# Nanobody substitutions against a putative reverse transcriptase-like protein from a viral metagenome

Target: MEVWIDGSTTVVCVVIDGFKPVVQAADGTRRVTNNEGEYYALIHALKELVSLGMCDQAIDIMSDSELMVRQINGQYQIRNERLRALHQEATRLLGLFRRVELKHIPRERNEAGVILERGYK

Starting nanobody, numbered sequentially: EVQLQASGGGLVQAGGSLRLSCAASGSTSSINIMAWYRQSPGKERELVAKSSGEYTYYADSVKGRFTISNDAAKNTVDLQMNSLKPEDTAVYYCNAGPRTPGGGYDEDNAVWGQGTQVTVSS

In silico complex, binder last:
């Protein structure tokens, strides 16, 4: 099962293969940084997948945020306190999944980013 | 090494309740990523519940009836089973696995405890 995510300073988009795209607020109470927005996109995607009962599926999550992908995979340090808190939340959610992988893809291949650019600049 | 011990099984009438406990011992200090599985005779082992920090996941067959939780006083991860049905009869196993590099649950390298029998009579 393939999932595409993208986040901005205010909204996130989650595209689960076979489902309609979902656009929703990132934090919902304030504008965030672009890097925080990417983490909110991941967190929203994981929560949606849990709600759909997909934790036993093999799941590939595609993101064009190289920073977040490398931080989640343990390749980069997380120095920012807000990002560390979001990373910890994402990691706790990831622990529910049997087979989940976060993959870096080029921006032009990110279906979620195309949706946000067309409608939510 | 990590060792897991599941306990609290028994015989109960339909509609009754049981509380299972899973204790971890050995070299691991974390039980925040924990799962309960069950196996009935002639069937494959199936997931019942997972816990990772504050987040939980339940099989559809047990949602609303079973609750996974930490018991800090006993240093256990517990499964409260309410409104038990005869189809809940199984050997129940707890399981703790390492994280994959991506943070997910690595079931293939998980540690399994000895099971505890739950029998629900009609």
């Amino acid at each position: 099962m393939e999932v595409w995510i993208d986040g901005s300073t205010t909204v996130v988009c989650v595209v689960i293969d076979g489902f309609k795209p979902v656009v929703q607020a990132a934090d919902g109470t304030r504008r965030v940084t672009n890097n925080e927005g990417e983490y909110y996109a991941l967190i929203h995607a994981l929560k949606e997948l849990v709600s759909l009962g997909m934790c036993d599926q093999a799941i590939d999550i595609m993101s064009d945020s190289e920073l977040m992908v490398r931080q989640i995979n343990g390749q980069y340090q997380i120095r920012n306190e807000r990002l560390r808190a979001l990373h910890q939340e994402a990691t706790r959610l990831l622990g529910l999944f049997r087979r989940v992988e976060l993959k870096h893809i080029p921006r032009e291949r990110n279906e979620a980013g195309v949706i946000l650019e067309r409608g939510y600049k | 090494e990590v060792q897991l011990q599941a306990s609290g099984g028994g015989l109960v009438q339909a509609g009754g309740s049981l509380r299972l406990s899973c204790a971890a011992s050995g070299s691991t200090s974390s039980i925040n990523i924990m799962a309960w599985y069950r196996q009935s005779p002639g069937k494959e082992r199936e997931l019942v519940a997972k816990s990772s920090g504050e987040y939980t996941y339940y099989a559809d067959s047990v949602k609303g009836r079973f609750t996974i939780s930490n018991d800090a006083a006993k240093n256990t991860v517990d499964l409260q089973m309410n409104s038990l049905k005869p189809e809940d009869t199984a050997v129940y196993y707890c399981n703790a696995g390492p994280r994959t590099p991506g943070g997910g649950y690595d079931e293939d390298n998980a540690v399994w405890g000895q099971g505890t029998q739950v029998t629900v009579s009609s």

All structures and outcomes here are computational predictions of the interface, rather than measurements.

## Round 1: S52→T/P101→I

The binder's S52, in CDR2, hydrogen-bonded to the target's R92 backbone and lay against G95 and L96. P101, in CDR3, grazed target residues I72 to G74. With both substitutions, the binder was predicted to hold the target far less firmly. No reliable pose emerged, so neither could be singled out.

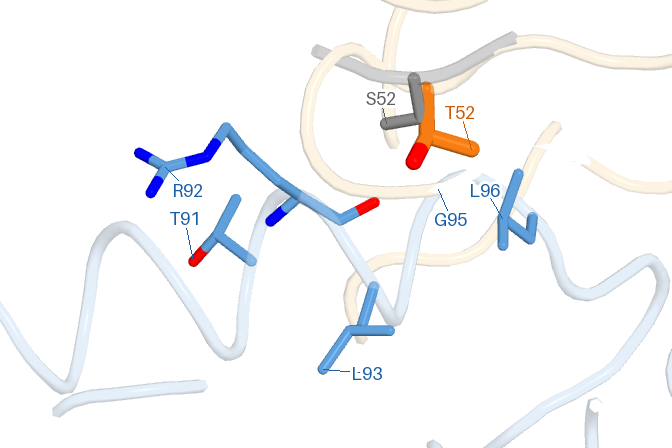
S52→T on the baseline pose near target R92, G95 and L96, with the old side chain gray, the new orange and target residues blue. Throughout, dashed lines are the polar contacts of just the one model drawn; a bond that most other predictions lack is treated as absent in the text.

## Round 2: Y55→T/R99→E/G102→L

Y55, in CDR2, contacted target K47, E89, R92, L93 and L96, hydrogen-bonding to E89. In CDR3, R99 bonded to the target's T91 backbone and G102 brushed I72, N73 and L94. Modelled engagement was far worse than the baseline's, and docking was uncertain. Threonine probably could not span the helical surface that tyrosine covered.

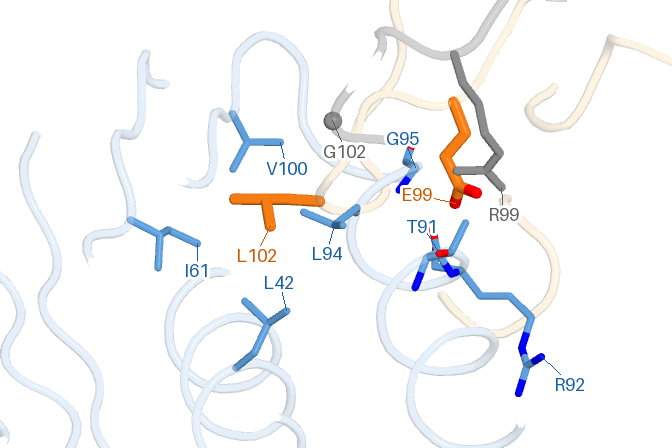
G102→L and R99→E on the baseline pose, near target T91, L94 and G95.

## Round 3: S52→T/P101→I/E107→D

The round 1 pair was joined by a shortening of E107, a CDR3 residue salt-bridged to target R98. This variant was likely to bind far less avidly than the baseline. Again there was no dependable pose to interpret.

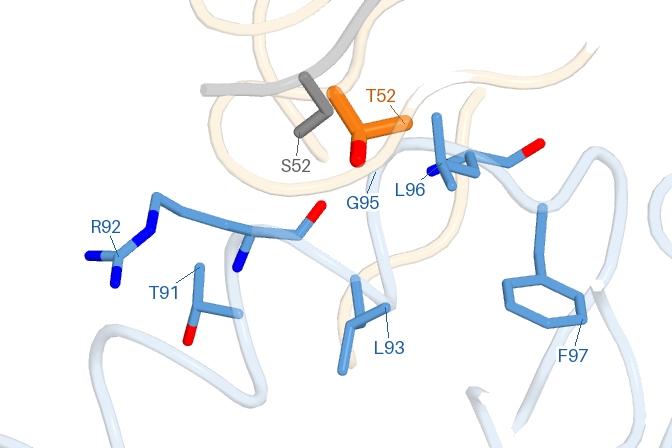
S52→T on the baseline pose, beside target R92, G95 and L96.

## Round 4: S52→T/P98→S/E107→D

The substitutions at 52 and 107 recurred with one at CDR3's P98, which had no stable target contact. The predicted hold was much weaker. T52 kept the backbone hydrogen bond, but D107 lost target R98, and binder Y57 left G53 and L96. Threonine's extra methyl may have disturbed the seating of CDR2.

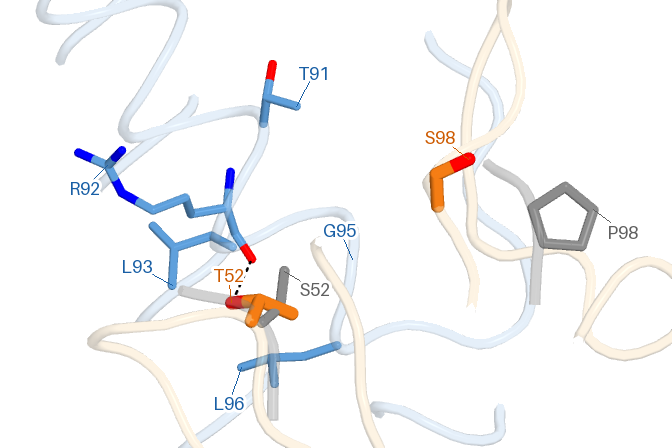
S52→T and P98→S, with target T91 to L93, G95 and L96.

## Round 5: I33→V/P101→I/N109→K

I33, in CDR1, only skimmed target G95, P101 was similarly peripheral, and CDR3's N109 made no lasting contact. The target was engaged better in the prediction, and this variant became the baseline.

V33 now packed against G95, as did binder R99, while binder G104 gained a backbone hydrogen bond to target L94. I101 stayed marginal and K109 stayed free. The smaller valine may have let the loops settle onto the helix end, where glycine allows a close approach, though no substitution was isolated.

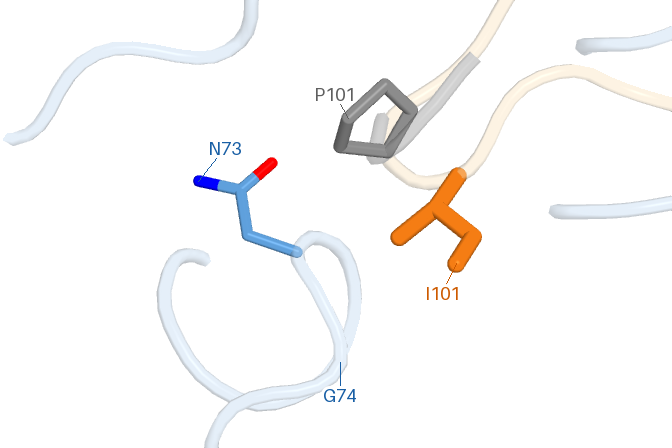
P101→I beside target N73 and G74.

## Round 6: P98→S/E107→D

Binder P98 still lacked a steady partner, and E107 was salt-bridged to target R98. This variant was expected to bind more avidly, and both substitutions were carried forward.

S98 made no steady contact, but D107 lay against target R98 and paired with it backbone to backbone. The framework joined in, with Y37 and R45 meeting R98 and L47 meeting C55. Replacing proline may have freed CDR3 to adopt this broader fit. The same pair had accompanied a loss in round 4, which cast suspicion on T52, although the backgrounds differed.

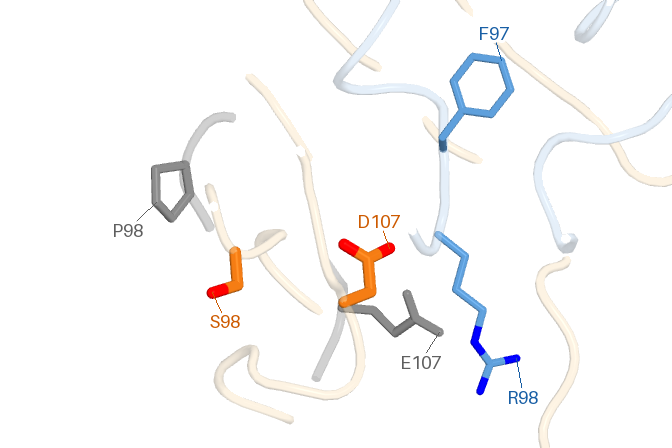
E107→D and P98→S near target F97 and R98, with the old binder overlaid on the new pose.

## Round 7: R99→Y/Y105→R/D108→N

In this baseline's CDR3, R99 hydrogen-bonded to the target's I72 backbone, Y105 covered L94 and G95 and paired with V100's backbone, and D108 held the salt bridge to R98. The substituted binder held the target far less firmly in the model.

Y99 rested on target T91 and G95, R105 paired with F97 instead, and neutral N108 lost its partner. The framework contacts also vanished, suggesting that they depended on the arrangement of CDR3.

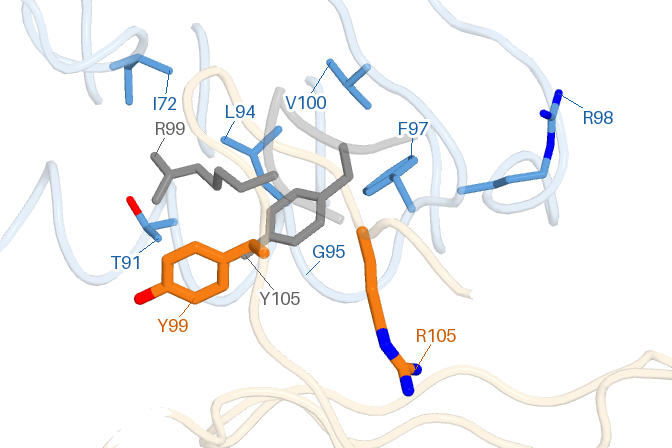
Y105→R and R99→Y among target I72, T91, L94, G95, F97 and V100.

## Round 8: Y55→H/Y105→L

Both binder tyrosines covered target leucines, Y55 at L93 and L96 and Y105 at L94. Computed engagement fell far below the baseline's, with no trustworthy pose. The smaller replacements plausibly covered less nonpolar surface, and histidine may not have reached target E89.

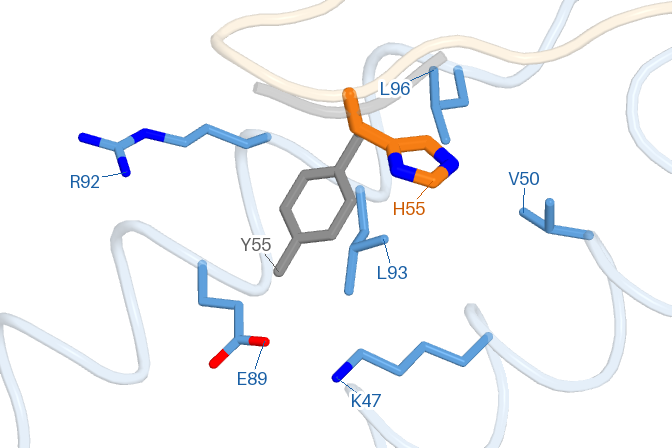
Y55→H on the baseline pose, facing target E89, R92, L93 and L96.

## Round 9: Y57→L/Y105→N/D108→Q

Y57, in CDR2, hydrogen-bonded to the target's G53 backbone and contacted C55 and L96, while Y105 and D108 held L94 and R98. Predicted binding was far less avid.

The pose shifted: L57 touched only C55, N105 paired with target F97, Q108 had no steady contact, and the framework disengaged. Losing two aromatic rings and a charge probably removed several anchors at once.

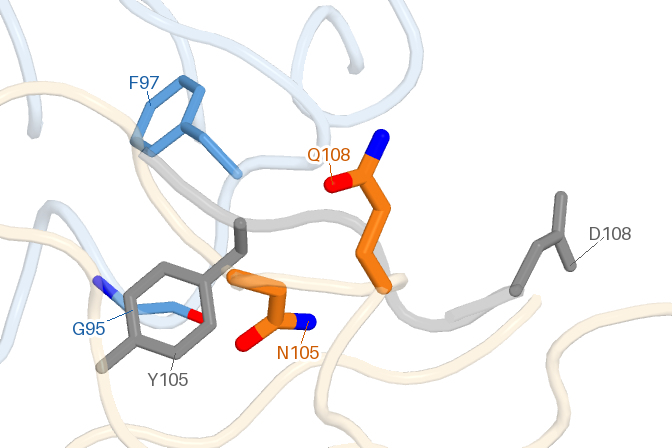
Y105→N and D108→Q near target G95 and F97, with the old binder overlaid on the new pose.

## Round 10: T100→R/D106→Y

In CDR3, T100 hydrogen-bonded to target E101 and D106 lay against target R99. The modelled grip was much weaker. Despite its complementary charge, R100 found no stable partner, Y106 only brushed target F97 to R99, and the framework contacts were lost. Short polar side chains seemed to suit this strand better.

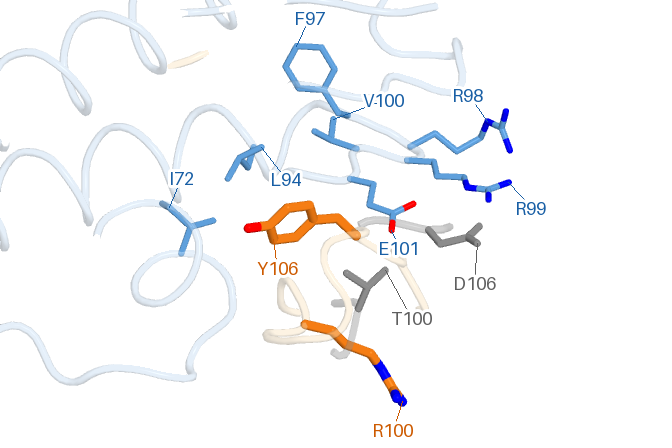
D106→Y and T100→R along target F97 to E101.

## Round 11: Y55→R/D106→E

Binder Y55 sat on the target helix around R92, and D106 against the strand's R99. Predicted engagement was far poorer than the baseline's, and the pose was unresolved. Arginine would bring positive charge near target R92 and, like threonine and histidine, could not reproduce tyrosine's broad ring and hydroxyl.

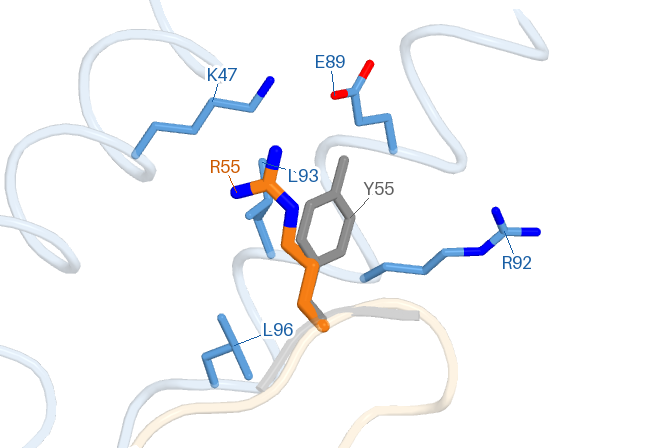
Y55→R on the baseline pose, near target K47, E89, R92 and L96.

## Round 12: S52→E/D106→N

Binder S52 bonded to the target's R92 backbone, and D106 contacted target R99. The variant was expected to bind far less avidly, and could not be placed reliably. Glutamate, like threonine, may have been too large for position 52, while asparagine removed a negative charge beside an arginine.

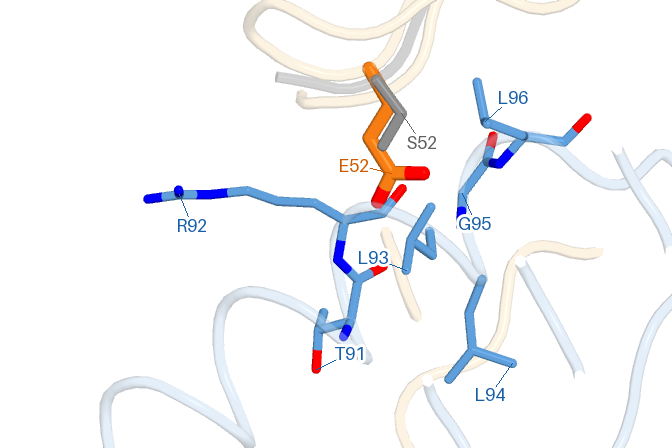
S52→E on the baseline pose, against target T91 to L96.

## Round 13: K50→L/S51→Q/G102→I

K50, in CDR2, hydrogen-bonded to the backbone of target G95 and F97. Binder S51 grazed L96, and G102 grazed I72, N73 and E101. The computed hold was far less firm, with no credible pose. Leucine cannot donate lysine's hydrogen bonds, a plausible cost alongside the added bulk at 51 and 102.

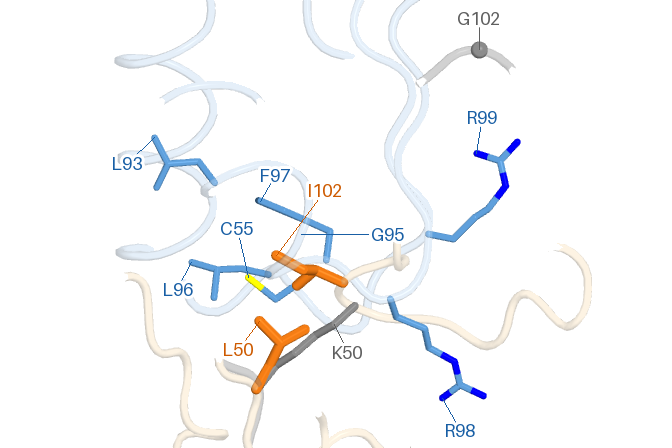
G102→I and K50→L on the baseline pose, near target G95 to R99.

## Round 14: K50→W/Y105→W

Binder K50 and Y105 both lay against target G95, at the end of the helix. With two tryptophans in place, modelled engagement was far worse. Docking was uncertain, so crowding by the large rings remained a conjecture.

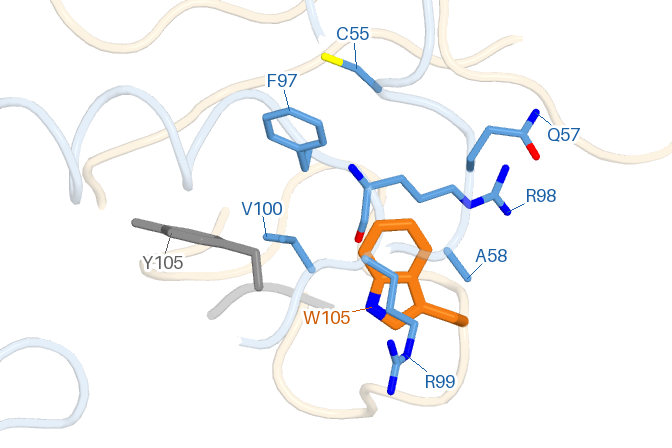
Y105→W on the baseline pose, near target F97 to V100.

## Round 15: T100→W/G102→A

Binder T100 bonded to target E101, which G102 touched lightly. This variant was predicted to bind far less avidly, again without a settled pose. Tryptophan may have been too bulky, as suspected for arginine, or the loop may have needed glycine's flexibility.

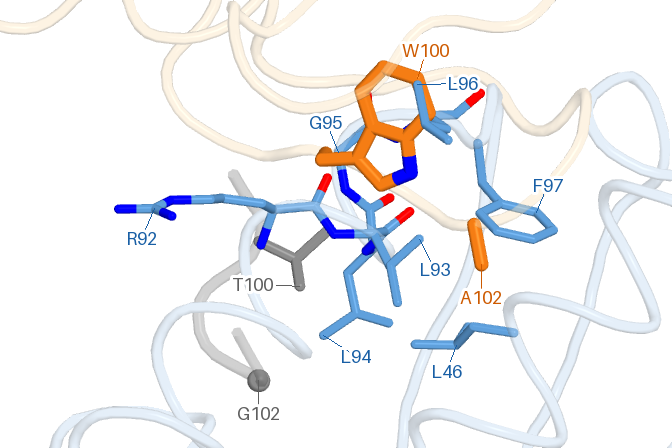
T100→W and G102→A on the baseline pose, near target R92 to F97.

## Round 16: K50→R/E54→K

Binder K50 bonded to the target's G95 and F97 backbone, and E54, also in CDR2, formed a salt bridge with target R92. The predicted hold was much weaker.

R50 gained a salt bridge to target D56 and bonded to L96's backbone instead, but K54 had no steady partner and the framework contacts disappeared. The new ion pair apparently did not offset the charge reversal and altered fit.

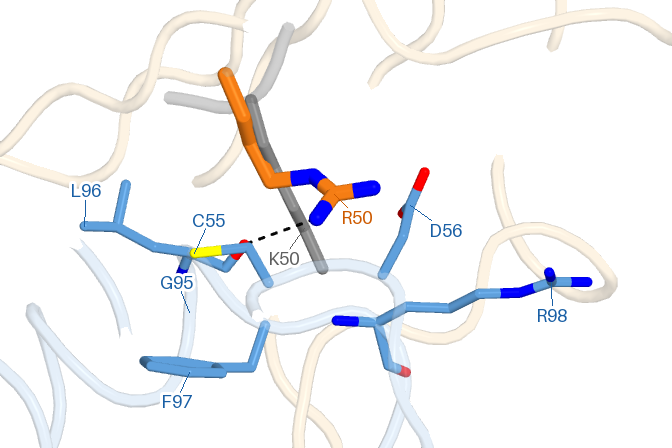
K50→R among target C55, D56 and G95 to R98.

## What the predictions favor

The best design came from round 6 and carried I33→V/P98→S/P101→I/E107→D/N109→K. It was predicted to bind far better than the start, with a confidently modelled interface.

Final sequence: EVQLQASGGGLVQAGGSLRLSCAASGSTSSINVMAWYRQSPGKERELVAKSSGEYTYYADSVKGRFTISNDAAKNTVDLQMNSLKPEDTAVYYCNAGSRTIGGGYDDDKAVWGQGTQVTVSS

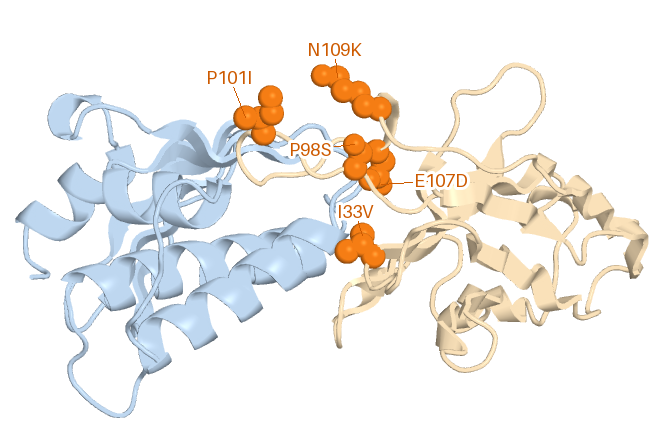
The final complex, with the target pale blue, the binder pale orange and the substituted side chains as orange spheres.

On the target's E89 to L96 helix, the predictions favored a compact valine at binder position 33, lysine at 50 for backbone hydrogen bonds, a small serine at 52 and an acid at 54 facing R92. Tyrosines at 55, 57 and 105 covered the target's leucines.

Along the target's R98 to E101 stretch, they favored a short hydrogen-bonding residue at binder position 100 and aspartates at 106 to 108 beside the arginines. Framework residues Y37, R45 and L47 extended that contact.

Changes to avoid were replacing the interface tyrosines or K50, enlarging positions 52, 100 or 102, and removing acidic charges near target arginines. Because substitutions always came in groups, these preferences for individual positions remain inferences.